A glycine, the one amino acid with no side chain, lies at the heart of this site on the target, dihydroorotase from Flavobacteriaceae. An alanine follows it, and acidic residues stand close by. What should a 93-residue minibinder place against such a surface? Everything said here about structure or binding comes from computed models, not from laboratory measurement.

Target sequence: MKKYLIASILTLGMLTAQAQENDLANYEIKVGDTLELNEPKSGKYKYVKFPKLNFIKKRGGIGSPSDLDGEYVVVTKVRTTKKDITKIKVKRANGRKFFNAYPSMTVHFEDALGAGEVNIK
Starting binder: NEQREFIIILIIRYIATRMMIKQKYMKLRILKMIKKILKYMKDHHHHHHNHEIRKQIRQTRVMIRQTERQIEQLEADAQLQLKVIIIEVKKLQ

Structure prediction before any mutation:
Amino acid sequence: MKKYLIASILTLGMLTAQAQENDLANYEIKVGDTLELNEPKSGKYKYVKFPKLNFIKKRGGIGSPSDLDGEYVVVTKVRTTKKDITKIKVKRANGRKFFNAYPSMTVHFEDALGAGEVNIK
Amino acid sequence: NEQREFIIILIIRYIATRMMIKQKYMKLRILKMIKKILKYMKDHHHHHHNHEIRKQIRQTRVMIRQTERQIEQLEADAQLQLKVIIIEVKKLQ
Repeated sequence: MKKYLIASILTLGMLTAQAQENDLANYEIKVGDTLELNEPKSGKYKYVKFPKLNFIKKRGGIGSPSDLDGEYVVVTKVRTTKKDITKIKVKRANGRKFFNAYPSMTVHFEDALGAGEVNIK
Repeated sequence: NEQREFIIILIIRYIATRMMIKQKYMKLRILKMIKKILKYMKDHHHHHHNHEIRKQIRQTRVMIRQTERQIEQLEADAQLQLKVIIIEVKKLQ
């Protein structure tokens, strides 16, 4: 009795989580939109195209992508490539440069959104 | 015996998680095939419907990455579940 109830609750929870994400696929990103950076559990963004730490340091920059977790960025340019990737340029919402060195970053939007590296705000 | 019943419940949960991972890999394979078909349609039948086909390709990319993220999360869950099972089995020894 108790074990079947517990298994049923766990199974139901998994099914409901599975149902919720289809509508994000339809979002049309535009200039002026705000995104929230969300560091993946791996610690490494794949689709928010941050430079490697050694290149940041070579430009006299400071910090790392982990310092930007939860920060807001604003879309400044949108371009769809021939490979059907929406590449966007983003700036920090607070007006500062990324790592005190880069005024903008490139994001491969669909991949970043699907991978959970950005959230739409 | 409550310990053994608890271990059995943990094993059932682990098996359910492994089955969900398998289902997600099947979904991923289907999504990748759909993306290939859409790219073929774009390249060979394209000019009067390319906007909608390109939109569908982009939507499919989002779904592929969502499915990959779900697999990664489920695999991490399964690893933790297995570790807990091993710990609980060792308590019987």

The glycine is target Gly114, beside Ala115, with Glu110 and Asp111 earlier in the same stretch. Glu21 and Ala25 lie on another helix, and Asp84 on a strand. The binder meets them mostly with its helix 2, helped by Lys42 on helix 1. Binder Arg65 reaches Tyr47, Asp111, Gly114 and Ala115, forming a salt bridge with Asp111. Its neighbor Gln66 lies against Gly114, and their backbones share a hydrogen bond.

What happens if the first trial combines K42G, R65Y and Q66L? Binder Lys42 starts with a salt bridge to target Asp84 and a hydrogen bond to the backbone of Lys82, while Arg65 and Gln66 make the contacts just described. The combination is predicted to be strongly deleterious, and the starting binder remains the working design. The model no longer settles on a placement, so there are no new contacts to read. One likely factor is that Gly42 has no charge to offer Asp84, though the three mutations cannot be separated.

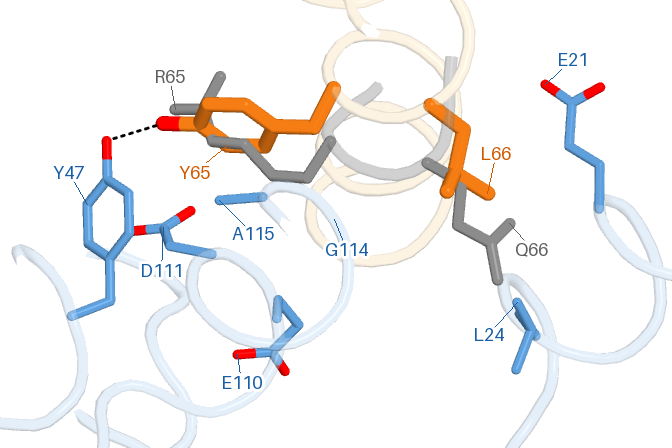
Binder mutations R65Y and Q66L near target Glu21, Tyr47, Asp111, Gly114 and Ala115, with old side chains gray, new ones orange and target residues blue. These views use one predicted model apiece and draw its polar contacts as dashes; some don't hold up in repeat predictions, and the text doesn't count them.

Does a position that touches nothing matter? The second trial makes D77N alone, on helix 2, where binder Asp77 has no steady contact with the target. The mutation is predicted to be beneficial, and D77N enters the working design. Asn77 touches nothing either, and two contacts elsewhere disappear: Lys42 against Asp84 (their salt bridge stays) and Met63 against Ala25. The contacts don't explain the gain.

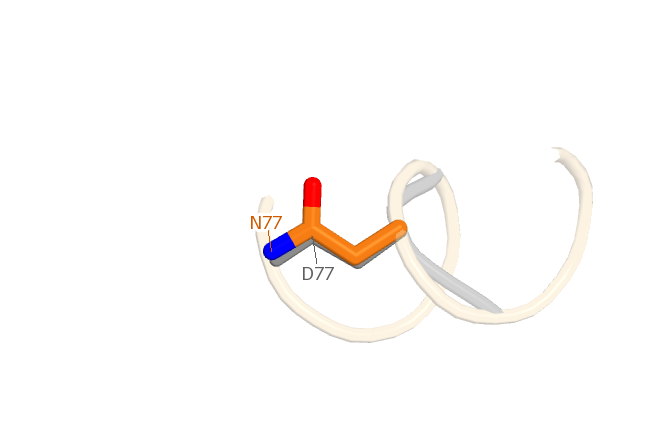
Binder mutation D77N, with the old binder laid onto the new pose and no target residue close enough to be drawn.

Can the residues facing the glycine be made smaller? The next trial joins R65A and Q66S with A76D. Arg65 still holds its salt bridge to Asp111, Gln66 now also hydrogen-bonds to target Asn22, and Ala76, further along helix 2, touches nothing steadily. The modelled interface improves, and all three mutations are carried forward. Ala65 stays against Asp111, Gly114 and Ala115 without the salt bridge; Ser66 hydrogen-bonds to Glu21 and keeps the backbone bond with Gly114; Asp76 forms a salt bridge with target Lys41. Opposite charges plausibly help at that last position, but the trial doesn't show which mutation matters most.

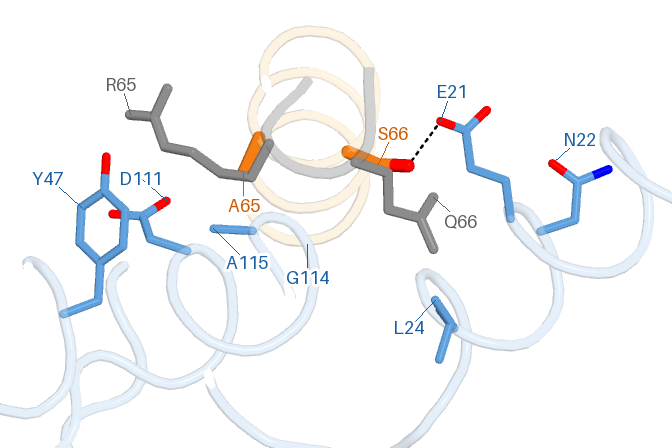
Binder mutations R65A and Q66S beside target Glu21, Asn22, Tyr47, Asp111, Gly114 and Ala115.

What of I57M, R58N and S66D together? In the working design, binder Ile57 rests on Asp84, Arg58 touches Asp84 and Glu110 and forms a salt bridge with Glu110, and Ser66 bonds to Glu21 and Gly114. This set is predicted to be strongly deleterious, so the working design stands. No dependable placement emerges. Asp66 would probably bring a negative charge toward the negative Glu21, though the blame can't be assigned to it alone.

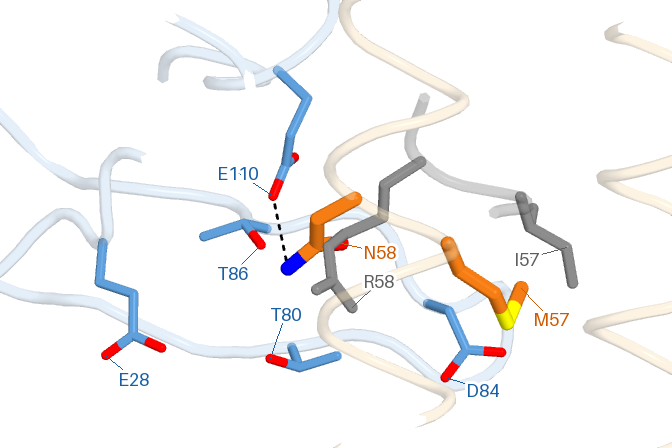
Binder mutations I57M and R58N near target Thr80, Asp84 and Glu110.

Would K42R, R54D and A65Y fare differently? Lys42 and Arg54 both form salt bridges with target Asp84, and Arg54 also hydrogen-bonds to the backbone of Thr81; Ala65 lies against Asp111, Gly114 and Ala115. The modelled interface deteriorates severely, and nothing is carried forward. Again the pose is lost. R54D likely sets one negative charge against another at Asp84, but it arrives in company.

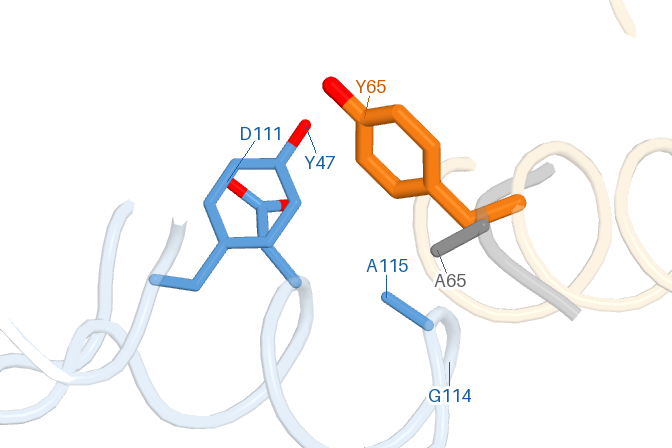
Binder mutation A65Y beside target Tyr47, Asp111, Gly114 and Ala115.

Now consider helix 1, away from the main contacts: what does R13I do, when Arg13 has no steady contact? It is predicted to be neutral, and the working design is unchanged. Ile13 does gain a contact with target Ala7, and elsewhere binder Phe6 meets Lys3 while Gln70 meets Ala17 and hydrogen-bonds to Glu21. Why these additions bring no clear gain isn't evident from the contacts.

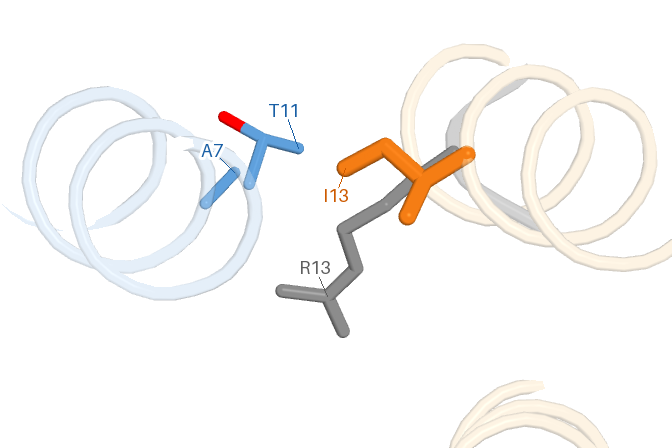
Binder mutation R13I near target Ala7 and Thr11, with the old binder laid onto the new pose.

And Q3L, near the start of helix 1, where Gln3 also touches nothing steadily? The prediction barely moves: this mutation is neutral as well, and it isn't kept. Leu3 makes no steady contact, which fits the flat result.

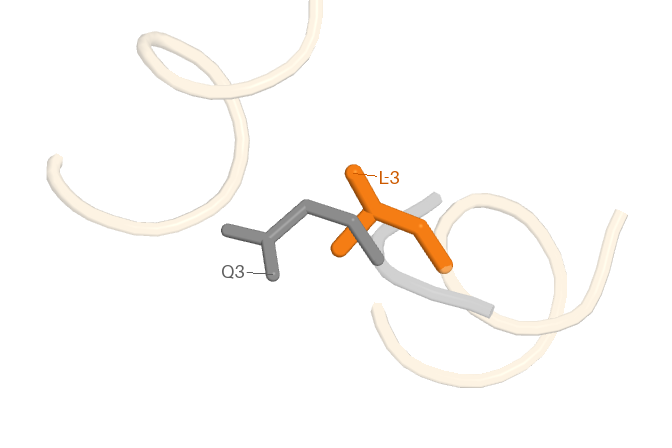
Binder mutation Q3L, with no target residue close enough to be drawn.

What if K42L is tried by itself? Lys42 has its salt bridge to Asp84 and its hydrogen bond to the backbone of Lys82. The mutation is predicted to be deleterious, and Lys42 stays. Leu42 only grazes Asp84. Because nothing else changes, the loss can be tied to this position, probably because leucine has no charge to pair with the aspartate.

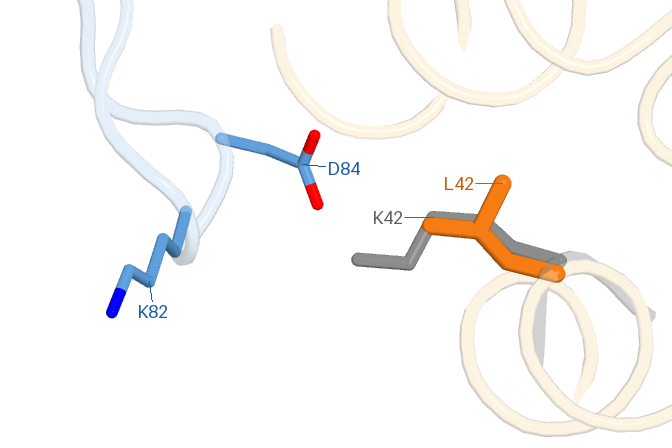
Binder mutation K42L facing target Lys82 and Asp84.

How would R61Q, R69Y and D76A do as a set? Arg61 touches Ile85 and forms a salt bridge with Asp111; Arg69 lies along Ala115 and Gly116 and hydrogen-bonds to the backbone of Ala115; Asp76 pairs with Lys41. With all three altered, the modelled interface deteriorates, and the working design holds. Gln61 keeps a hydrogen bond to Asp111 and touches Glu110, Tyr69 retains only Ala115, and Ala76 touches nothing. Arg58 also loses its salt bridge with Glu110. Fewer charge pairs may account for the drop.

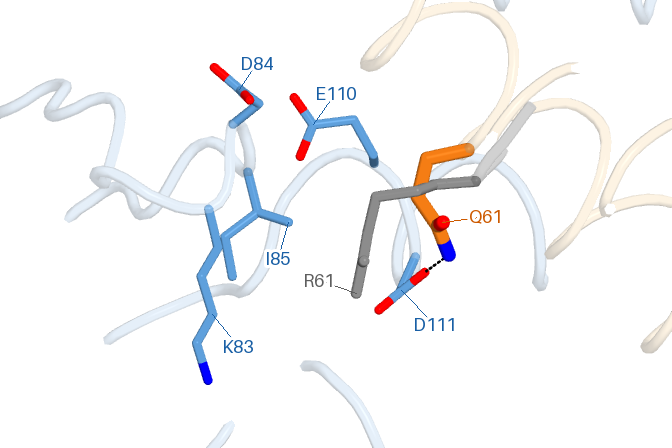
Binder mutation R61Q near target Ile85, Glu110 and Asp111.

Next come I57K, R61Y and M63P, all on helix 2. Can the helix take them? Ile57 touches Asp84, Arg61 serves Ile85 and Asp111, and Met63 rests on Glu21 and Ala25. The set is predicted to be strongly deleterious and is dropped. No reliable pose remains. Proline tends to disrupt the middle of a helix, so M63P is a reasonable suspect, though not an isolated one.

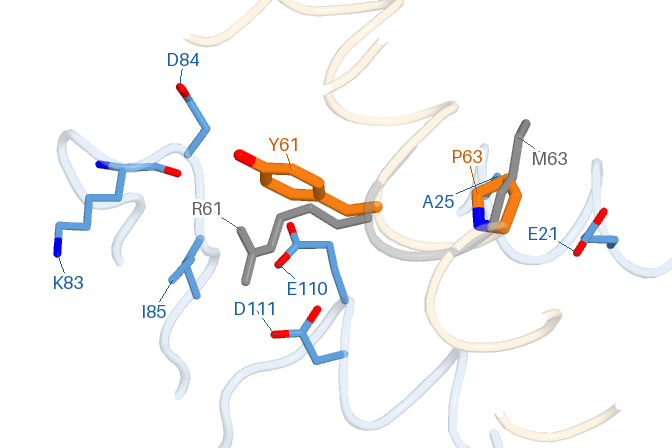
Binder mutations R61Y and M63P near target Glu21, Ala25, Ile85 and Asp111, with the variant laid onto the earlier design's pose.

What about R61N, S66Y and R69E? The same arginines are involved, with their contacts to Ile85, Asp111, Ala115 and Gly116, along with Ser66 and its bonds to Glu21 and Gly114. This trial is predicted to be deleterious, and the working design stays put. Asn61 now touches only Glu110, Tyr66 meets Glu21 and Leu24 but leaves Gly114, and Glu69 keeps only Ala115. A new salt bridge between binder Lys55 and target Glu28 doesn't make up the difference. The lost positive charge at position 61 probably contributes, since Asp111 goes unpaired.

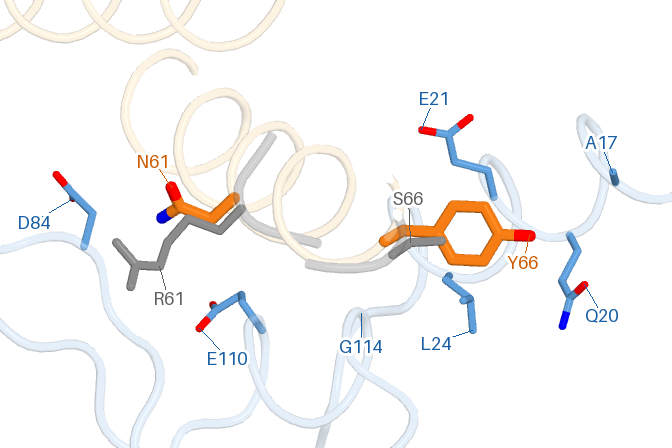
Binder mutations R61N and S66Y near target Glu21, Leu24, Glu110 and Gly114.

Ala65 sits against Asp111, Gly114 and Ala115. Is there room there for a larger greasy side chain, as in A65I alone? The modelled interface deteriorates sharply, and Ala65 is retained. The pose can't be trusted, and with a single mutation the cause lies at this position. Isoleucine's extra bulk is the likely problem.

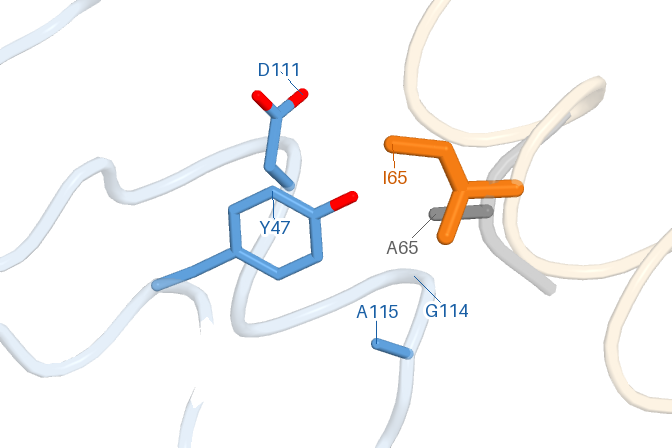
Binder mutation A65I against target Tyr47, Asp111, Gly114 and Ala115.

Can I57K, Q59N and R69N be absorbed together? Ile57 touches Asp84, Gln59 rests on Ala25 and hydrogen-bonds to Asn26, and Arg69 holds Ala115 and Gly116. They are predicted to be strongly deleterious, and none is kept. The placement dissolves once more. Asn59 is shorter than glutamine and may not reach Asn26 as well, but the trial can't single it out.

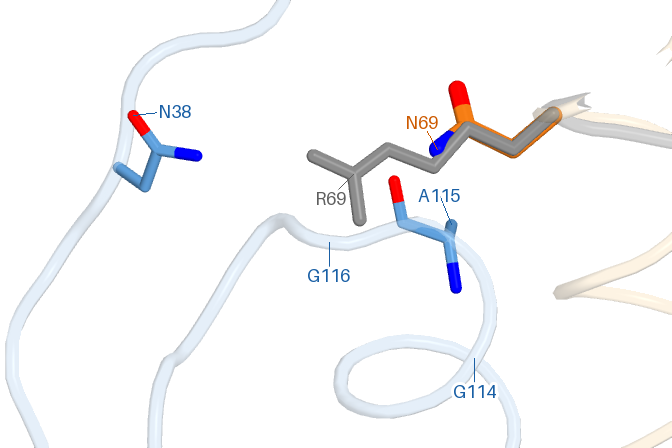
Binder mutation R69N near target Asn38, Gly114, Ala115 and Gly116, with the variant laid onto the earlier design's pose.

Would a more flexible side chain suit position 65? A65M asks this alone, at the same spot against Asp111, Gly114 and Ala115. It too is predicted to be strongly deleterious, and alanine remains. Yet Met65 keeps all three contacts and adds Tyr47, while Arg58 gains Thr80; the visible loss is Ser66's hydrogen bond to Glu21. The contacts alone don't account for so large a drop, though added bulk is again a plausible cause.

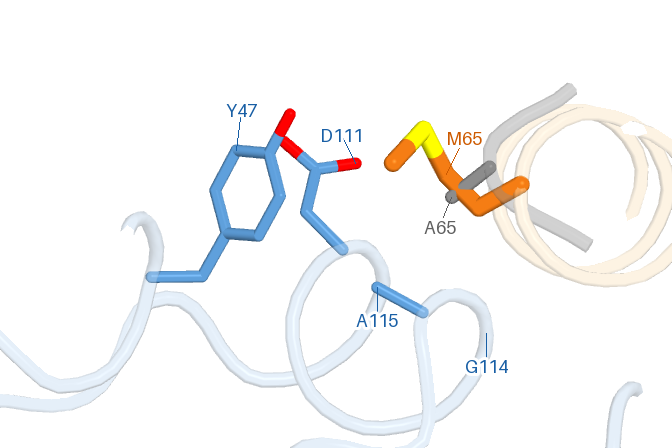
Binder mutation A65M against target Tyr47, Asp111, Gly114 and Ala115.

What if position 42 keeps its charge but changes its shape? K42R is joined by H47G, in a loop, and I87Q, late in helix 2. Lys42 has its salt bridge to Asp84 and its bond to the Lys82 backbone; His47 and Ile87 touch nothing steadily. The modelled interface improves, and all three mutations join the working design. Arg42 keeps the salt bridge but gives up the backbone bond, which Arg54 now makes instead. Lys55 pairs with Glu28, and Arg58 reaches Thr80. Retaining a positive charge opposite Asp84 likely matters, but the other two mutations may contribute in ways the contacts don't show.

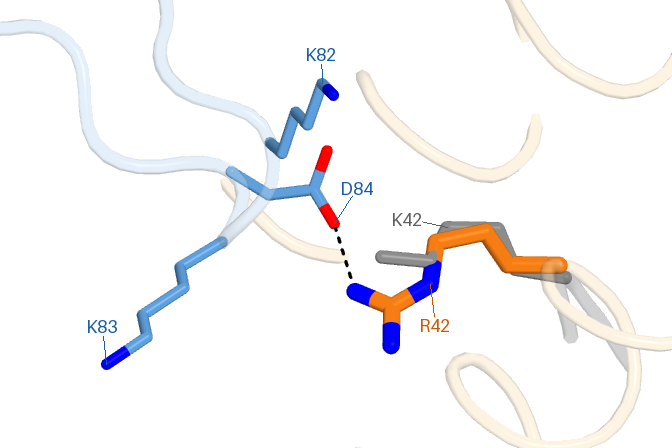
Binder mutation K42R near target Lys82, Lys83 and Asp84.

Finally, does Q70H change anything, given that Gln70 only brushes Glu21? It is predicted to be neutral and is not adopted. His70 has no steady contact, while Arg69 gains a hydrogen bond to the backbone of Gly114. With so little contact at position 70 to begin with, a small effect is unsurprising.

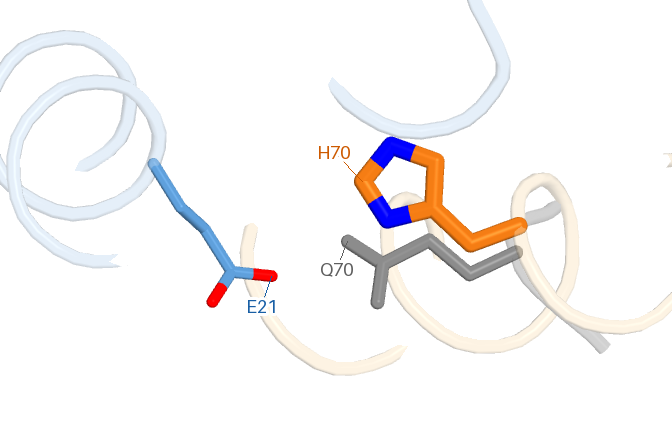
Binder mutation Q70H near target Glu21.

The best design overall is therefore the one carrying D77N, R65A, Q66S, A76D, K42R, H47G and I87Q, and it is predicted to be far better than the start.

Final binder: NEQREFIIILIIRYIATRMMIKQKYMKLRILKMIKKILKYMRDHHHGHHNHEIRKQIRQTRVMIASTERQIEQLEDNAQLQLKVIIQEVKKLQ

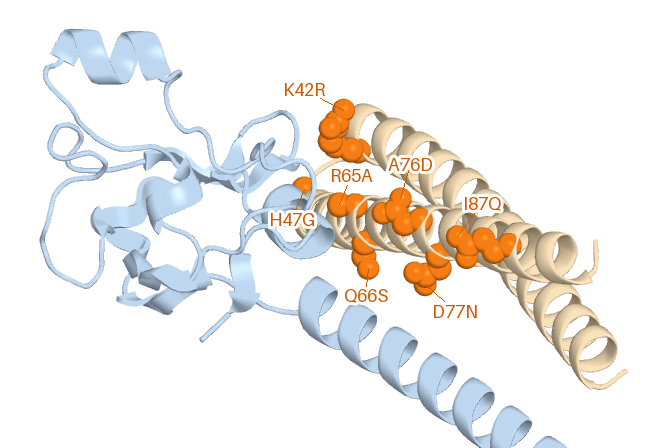
The whole final complex, with the target pale blue, the binder pale orange and the side chains that differ from the start shown as orange spheres.

So what does this target want? The predictions favor positive charge toward its acidic residues: at position 42 opposite Asp84, where leucine alone is worse, and at position 61 opposite Asp111, where glutamine, asparagine and tyrosine all appear in losing sets. Arg54 and Arg58 seem to play similar parts, facing Asp84 and Glu110, but their replacements are only tried in combination. Against Gly114 and Ala115, position 65 favors a small alanine. Isoleucine and methionine each fail there alone, and tyrosine appears in two losing sets; the original arginine is tolerated, perhaps because its salt bridge to Asp111 compensates for its size. Serine at 66 suits the space between Glu21 and Gly114, while leucine, aspartate and tyrosine there all belong to losing sets. Arg69 is best left alone on similar, shared evidence, as are Ile57, Gln59 and Met63. Asp76 opposite Lys41 looks useful but is never isolated. The things to avoid, then, are uncharged bulk at 65, lost or reversed charge near the acidic residues, and proline within helix 2. Positions away from the contacts are freer, though D77N shows that even there a mutation can shift the prediction for reasons the contacts don't reveal.